The starting design is an 85-residue minibinder set against glutathione S-transferase GST-6.0 from Gammaproteobacteria.

Target sequence, possibly a single domain: MKLYFTPGACSVSPHIVLEELGLAHELEQVDLQAKRTVSGENYLDVTQKGYIPALKLDNGHILTEGIVIAQYLADLKPEANLIPASGEERYQLQSLMVYISTELHKGMGPLFNPAITPEERDKVIAGLAKRFQWIADQIGDRDFAFGDHFTIADAYLFTILNWTNFLEVDMSAYPVLQAYMQRHVERPSVQAALKAEGLI

Starting binder: MSEKQRILKEIKAELLREGRISERSQRLLRKIAREGATSFPYMAMVVRLLKLLYKKDPSSADFIKEVVRIMRENGYDSSFEEIQN

Computed backbone of the complex, before any changes:
């Protein structure tokens, strides 16, 4: 399998899942501005969507959308329990993954725009407040975003929340999330992914 | 905290304290921009630092343009006009 990624972007989430499961993989870095891979591929030939992540499967097919890629990878090793195998709990995890995608990931997107003004930034951060509080309340006094063990929801949530450190978003109102980030940054799979991408 | 993050935070602290950054901090910032240019979060952090630098010390405009050029040469699309926001 080959993961198409950009260092530190949302592609860190499926990269953590690959490391957590010990799955054999190649990494192909994408220059999103040029729409080319470091190896010289035209990225729009890989996926017409032009986004990362993308996963090249062993059969040569391309799978896109980070939350779908994470589920696919987790299902390759169901014994690791990174996703419920079936039933309502599986849909409940998927619901959380969609929330992270639409409310947190997309909600933080404007903070990466170099053109953002201080006033626009304040508005975006204010709009994230209820979403940060909601996810903090879901975690509560547990160590993980879903249930009582590490899942693909943690790989994704950590990836998104870790951006607040680089964007200098004040997270002091969310001590549950601060503790969550500190706890998960120490996880070997997280360390391995971040190190391989040059983030640490 | 990674070494790059620590260095960028120290440069920010110097800038807030002194209203400018030293030549050593300039060399470190160029190095980080070159080494982390393809790293999505580091470039966002560098952009924020450059915006603050321009606000505190507008005479740094030529240095900022140099860092922006390094970032573009390494695949991060930004411009000096965006830094002025």
């Amino acid at each position: 399998m080959k993961l198409y990624f950009t260092p530190g972007a949302c592609s860190v989430s499926p990269h953590i899942v690959l490391e957590e499961l010990g799955l054999a993989h190649e990494l192909e870095q994408v220059d999103l501005q040029a729409k080319r891979t470091v190896s010289g591929e035209n990225y729009l030939d890989v996926t017409q969507k032009g986004y990362i992540p993308a996963l090249k499967l062993d059969n040569g097919h391309i799978l896109t959308e980070g939350i779908v890629i994470a589920q696919y990878l987790a299902d390759l090793k169901p014994e690791a329990n990174l996703i419920p195998a079936s039933g309502e709990e599986r849909y409940q995890l998927q619901s959380l993954m969609v929330y992270i995608s639409t409310e947190l990931h997309k909600g933080m997107g404007p903070l990466f725009n170099p053109a953002i003004t201080p006033e626009e930034r304040d508005k975006v951060i204010a709009g994230l407040a209820k979403r940060f509080q909601w996810i903090a309340d879901q975690i509560g006094d547990r160590d993980f975003a879903f249930g009582d063990h590490f899942t693909i929801a943690d790989a994704y949530l950590f990836t998104i929340l870790n951006w607040t450190n680089f964007l200098e978003v004040d997270m002091s109102a969310y001590p549950v999330l601060q503790a969550y980030m500190q706890r998960h940054v120490e996880r070997p799979s997280v360390q391995a992914a971040l190190k391989a991408e040059g983030l640490i | 905290m990674s070494e790059k993050q620590r260095i960028l935070k120290e440069i920010k602290a110097e800038l807030l304290r002194e209203g400018r950054i030293s030549e050593r901090s300039q060399r470190l910032l160029r190095k980080i921009a070159r080494e982390g240019a393809t790293s999505f979060p580091y470039m966002a952090m560098v952009v924020r630092l450059l915006k603050l630098l321009y606000k505190k010390d507008p005479s740094s405009a030529d240095f900022i343009k140099e860092v922006v050029r390094i970032m573009r040469e390494n695949g991060y699309d930004s411009s000096f006009e965006e830094i002025q926001n």

The binder's third helix, including F40 through K51, lies across target residues F112, P114 and F166 and reaches E168. Its first helix also meets the target's F166 and E168, while its tail rests near the target's P114 and A115. All structures and outcomes here are computed rather than measured, and real binding may differ.

## Design 1: T38Q

Binder loop residue T38 only grazes the target's T6, P7 and Q29. Can T38Q be made without losing binding?

Result: Yes, binding is predicted to improve. Q38 hydrogen-bonds to target D31, probably thanks to its longer reach. This design becomes the current lead.

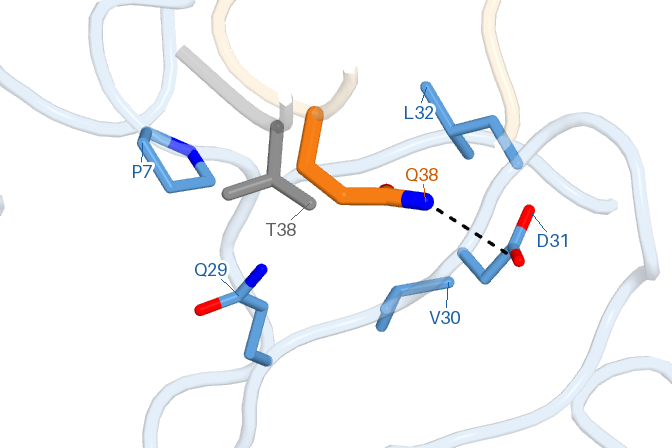
T38Q near Q29 and D31, with the old side chain gray, the new one orange and target residues blue. In every panel, a dashed line is a polar contact in that particular model; only those that persist from model to model count as bonds in the text.

## Design 2: R48W

On the binder's third helix, R48 forms a salt bridge with target E168 and a hydrogen bond to the L167 backbone, close to the target's similarly charged R121. Would you keep R48W or drop it?

Result: Drop it; predicted binding suffers. Tryptophan lies against target I116, P118 and R121, which apparently does not repay the lost polar bonds.

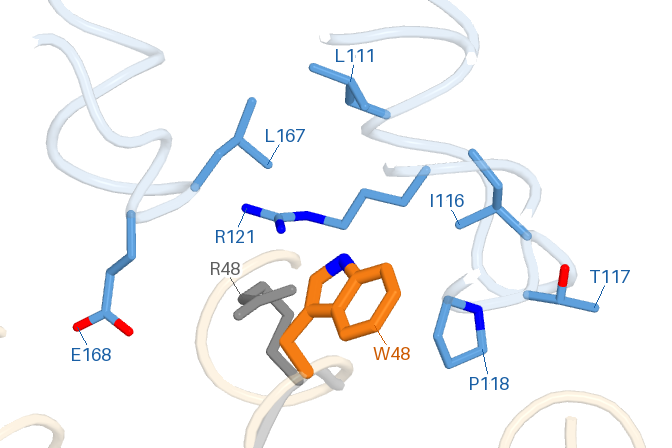
R48W among target residues I116, P118, R121 and E168.

## Design 3: R48F

R48 also rests against the target's L167 and E168. Is R48F a gain, a loss or a wash?

Result: A predicted loss. The ring touches target E168 but offers neither charge nor a hydrogen bond donor, the likely shortfall.

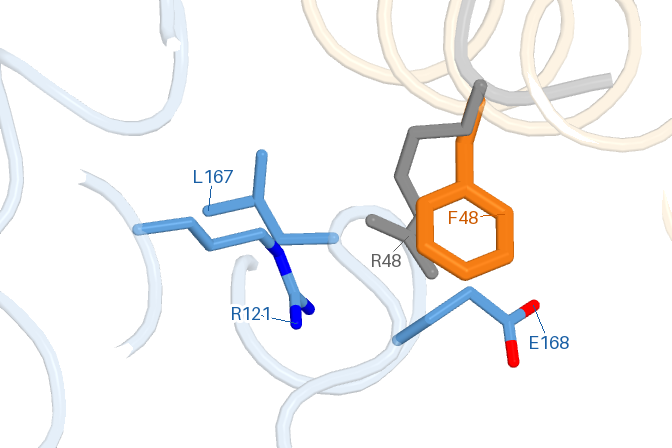
R48F beside target R121, L167 and E168.

## Design 4: V47E

V47, on the binder's third helix, sits against target P114. Were the binder to carry V47E, how would it fare?

Result: Far worse than the current lead, by prediction. No reliable binding arrangement emerges. A charged group is probably costly to bury against the nonpolar proline ring.

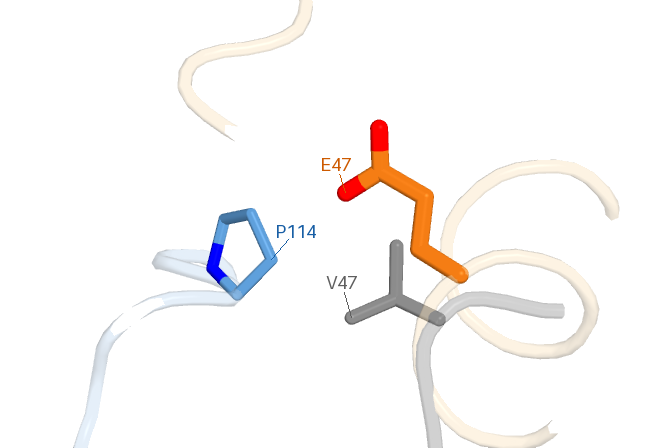
V47E next to target P114.

## Design 5: R48D

R48D reverses the charge that pairs with target E168. Might this variant bind more poorly?

Result: Yes, much poorer binding is expected. D48 loses the arginine's bonds and sits near the negative E168, suggesting that attraction has become repulsion.

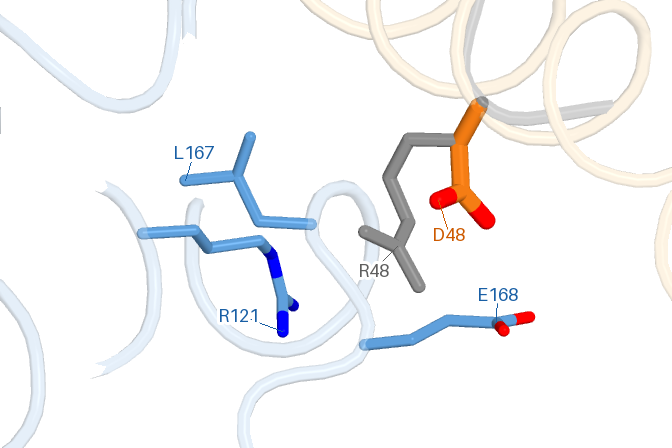
R48D with target R121, L167 and E168.

## Design 6: S39D

Binder loop residue S39 lightly brushes target P7 and L199. Would S39D be a gain or a loss?

Result: A large predicted loss. The binder cannot be placed with confidence. Serine's sparse contacts do not explain this, though a charge may be unwelcome beside those nonpolar residues.

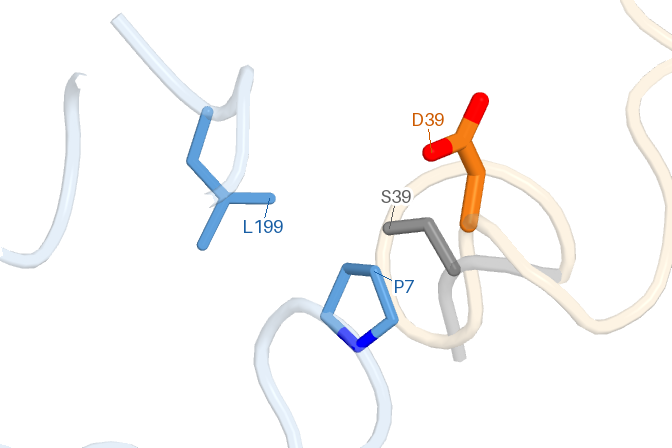
S39D near target P7 and L199.

## Design 7: R48K/Y76V

Binder R48 bonds with target L167 and E168, and loop residue Y76 leans on target P114. Can R48K/Y76V be made without losing binding?

Result: No, predicted binding drops sharply, leaving no dependable model of the complex. Keeping the positive charge is not enough in this pair, but either mutation could be responsible.

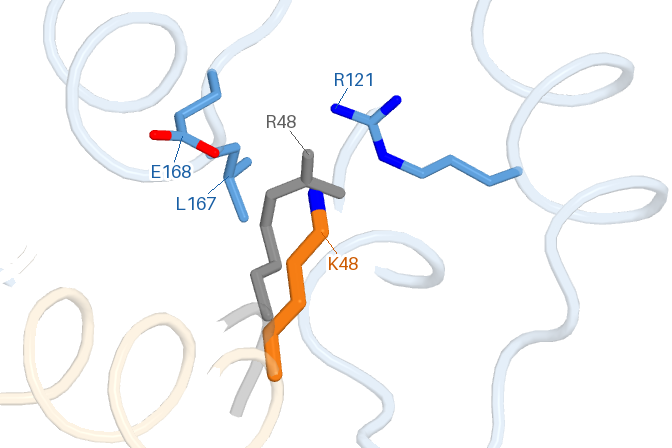
R48K beside target R121, L167 and E168.

## Design 8: R48V/D77H

Binder R48 pairs with target E168, while the backbone of loop residue D77 hydrogen-bonds to target Q33. Would you keep R48V/D77H?

Result: Drop it; modelled binding suffers badly. V48 still touches target L167 and E168, and H77 meets target L32 and bonds to Q33, but the binder shifts and Y42 loses its contact with target F166. The missing salt bridge plausibly contributes, although the mutations are not separated.

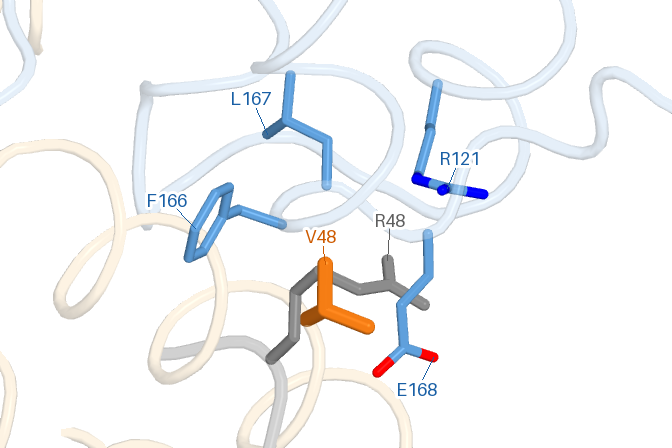
R48V near target F166, L167 and E168.

## Design 9: A44K/R48A

On the binder's third helix, A44 nestles against target F112 and R48 engages target E168. Is A44K/R48A a gain, a loss or a wash?

Result: A heavy predicted loss, with no trustworthy placement. Lysine may crowd F112, and alanine cannot form the salt bridge; their shares of the damage are unknown.

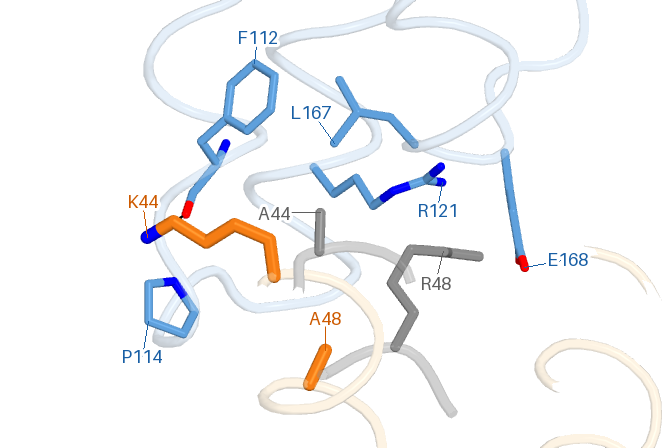
A44K/R48A with target F112, P114 and E168.

## Design 10: M45Y

M45, on the binder's third helix, contacts target F166. How would a binder carrying M45Y fare?

Result: It is expected to bind far worse than the current lead. Y45 keeps the F166 contact and hydrogen-bonds to target E168, while binder R48 loses its close fit against E168. The rigid ring may intrude on the arginine, so an added hydrogen bond need not help.

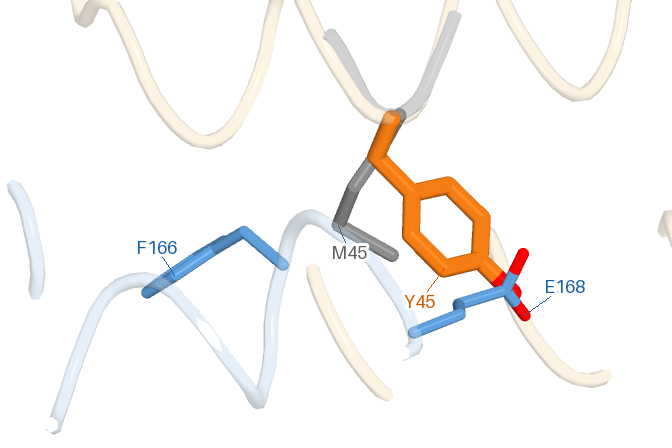
M45Y beside target F166 and E168.

## Design 11: N85A

The binder's last residue, N85, hydrogen-bonds to the target's A115 backbone and touches T117. Might N85A bind more poorly?

Result: Yes, poorer binding is expected. Alanine only skims target A115 and P118, and the lost amide hydrogen bond is the likely cost.

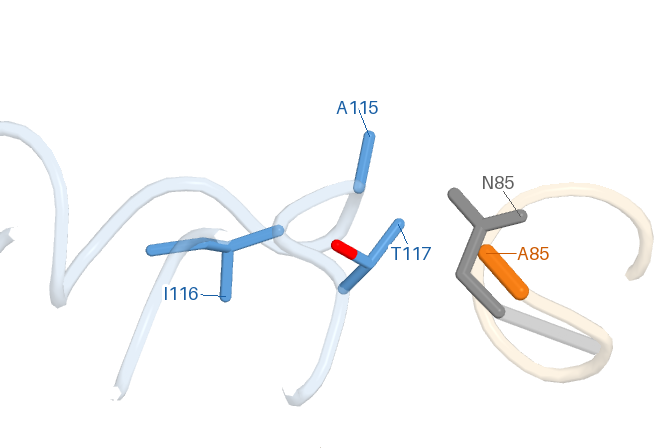
N85A near target A115, I116 and T117.

## Design 12: Y42V/E82Y

Y42, on the binder's third helix, touches target F166 and L199 and bonds to the latter's backbone. E82, on its fifth helix, meets target P114 and A115. Would Y42V/E82Y be a gain or a loss?

Result: A large computed loss. The binder sits differently, and neither new residue holds a consistent contact. Losing the tyrosine's anchoring may matter, but neither mutation is tested alone.

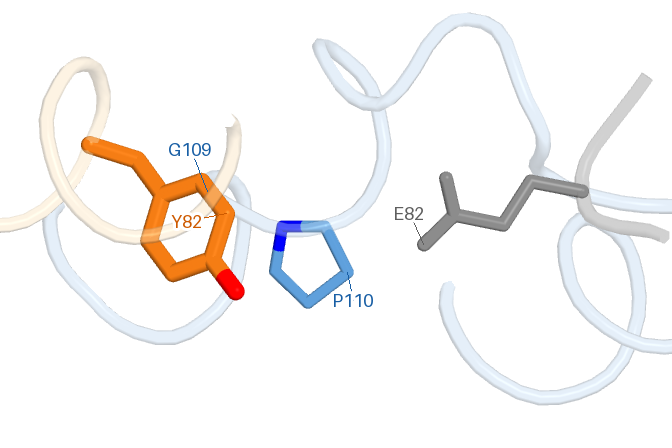
E82Y near target G109 and P110, with the old binder overlaid on the new pose.

## Design 13: F40P

In the current lead, F40 lies at the start of the third helix, against target L32 and F112. Can F40P be made without losing binding?

Result: Yes, binding is predicted to improve. P40 touches target T6 and F112, binder S39 gains a hydrogen bond to the target's P7 backbone, and binder P41 reaches F112. Proline often suits a helix's first turn, and its compactness may let its neighbours approach. The current lead is now T38Q/F40P.

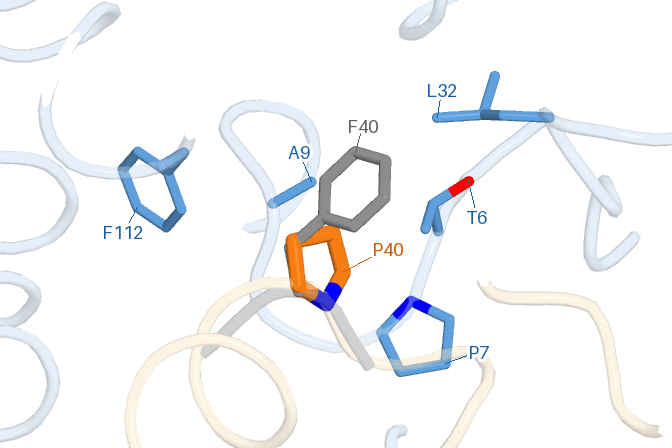
F40P among target T6, P7, L32 and F112.

## Design 14: R72N

R72, on the binder's fourth helix, makes only glancing contact with target Q33. Would you keep R72N?

Result: Either way; predicted binding hardly shifts. N72 has no lasting target contact, suggesting that this side chain contributes little. The current lead retains R72.

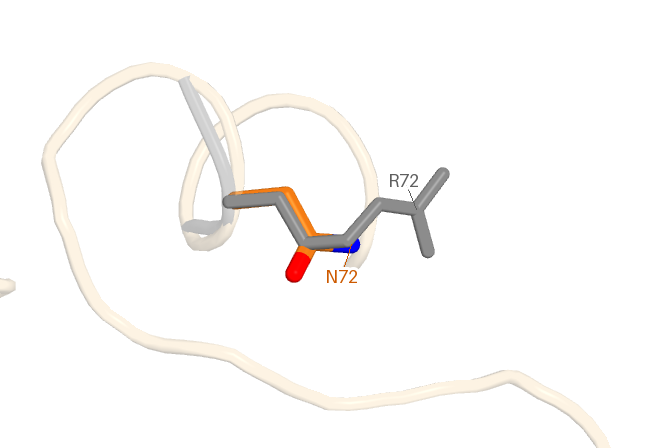
R72N, with no target residue close enough to draw.

## Design 15: K51F

K51, on the binder's third helix, hydrogen-bonds to the target backbone at P114 and I116. Is K51F a gain, a loss or a wash?

Result: A major predicted loss. Phenylalanine touches P114 but cannot donate those bonds, and binder R48, D77 and E82 also lose contacts. Lysine probably pins this target loop to the binder.

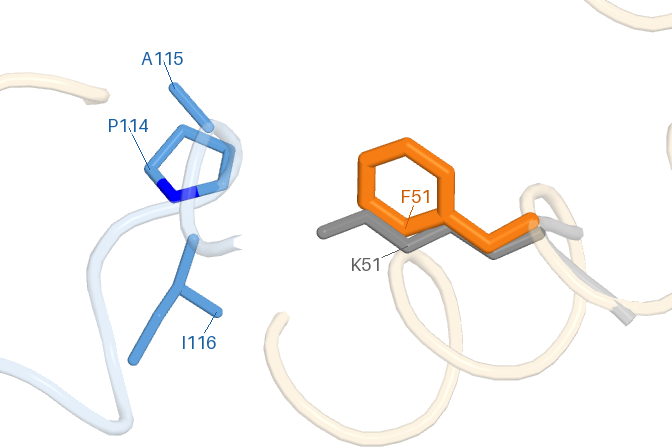
K51F against target P114, A115 and I116.

## Design 16: E82S

Binder E82 rests on target P114 and A115. Were the binder to carry E82S, how would it fare?

Result: Predicted binding is on par with the current lead. Serine keeps both contacts, so glutamate's length and charge seem dispensable. The mutation is not carried forward.

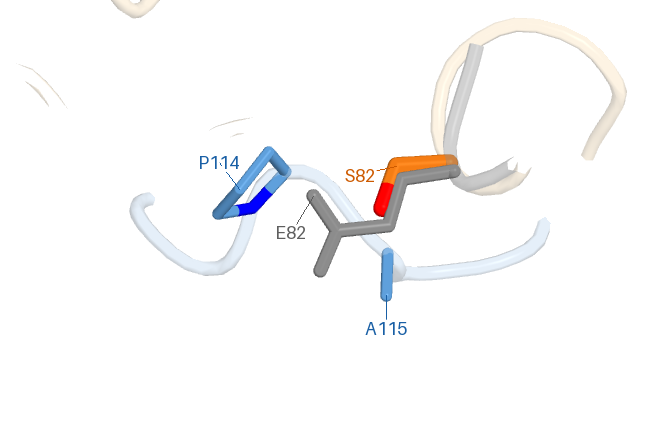
E82S beside target P114 and A115.

## Design 17: Q5Y/G36N

Q5, on the binder's first helix, touches target F166; G36, on its second, has no regular partner. Might Q5Y/G36N bind more poorly?

Result: No, it is expected to bind better. Y5 lies against target N165 and F166 and bonds to the N165 backbone, while N36 just brushes target G198. Binder K4 and Q38 gain hydrogen bonds to target G198 and Q29, respectively. The ring may suit this surface, but neither mutation can be credited alone. Both join the current lead.

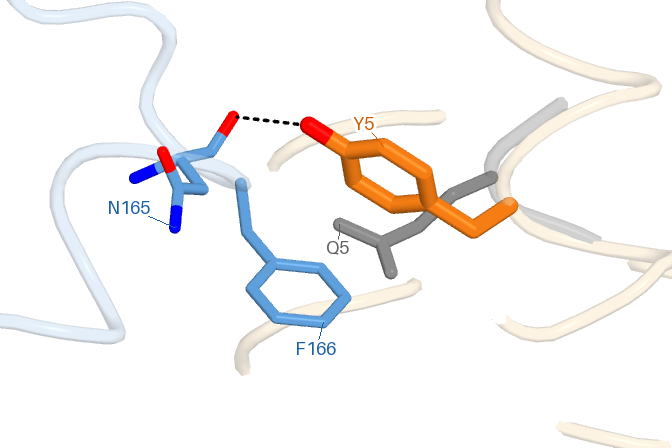
Q5Y beside target N165 and F166.

## Design 18: P41M/K51R

On the binder's third helix, P41 contacts target G8 and F166, and K51 bonds to the target's P114 and I116 backbone. Would P41M/K51R be a gain or a loss?

Result: A predicted loss. R51 keeps those bonds and M41 additionally reaches target W163 and L199, but binder Q38 and R72 lose hydrogen bonds to target Q29 and Q33. Removing proline may loosen the start of the helix, though the contacts give no clear cause and either mutation could contribute.

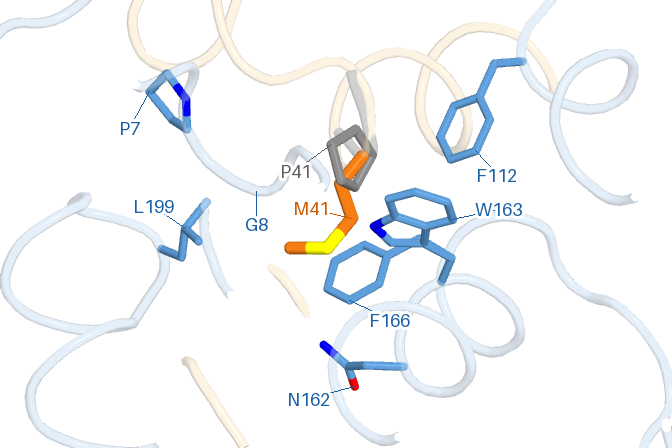
P41M among target G8, W163, F166 and L199.

## The final design and what the target favors

The best design overall is Q5Y/G36N/T38Q/F40P, predicted to bind far better than the start through a confidently modelled interface.

Final sequence: MSEKYRILKEIKAELLREGRISERSQRLLRKIARENAQSPPYMAMVVRLLKLLYKKDPSSADFIKEVVRIMRENGYDSSFEEIQN

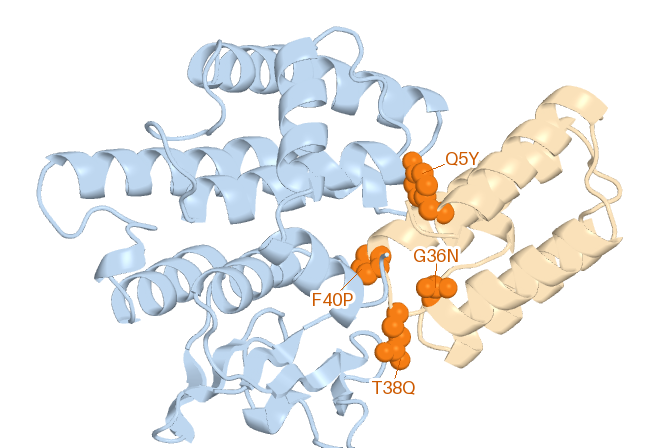
The final complex, with the target pale blue, the binder pale orange and side chains that differ from the start as orange spheres.

The predictions favor an interface carried by the binder's third helix. Compact P40, P41 and A44, together with Y42, M45 and V47, cover the nonpolar surface around target F112, P114, F166 and L199. Beside them, the preferred residues are arginine at 48, for target E168 and the L167 backbone, and a hydrogen bond donor such as lysine at 51, for the backbone of target P114 and I116.

At the edges, the predictions favor glutamine at 38 to reach target D31, asparagine at 85 for the target's A115 backbone, and binder Y5 with N36 as a pair. Binder positions 72 and 82 tolerate the smaller polar residues tried.

The changes to avoid in the binder are negative charge at 39, 47 or 48, aromatic rings in place of R48 or K51, tyrosine at 45 and alanine at 85. Every design that replaces R48 is predicted to bind worse, even when it gains other contacts.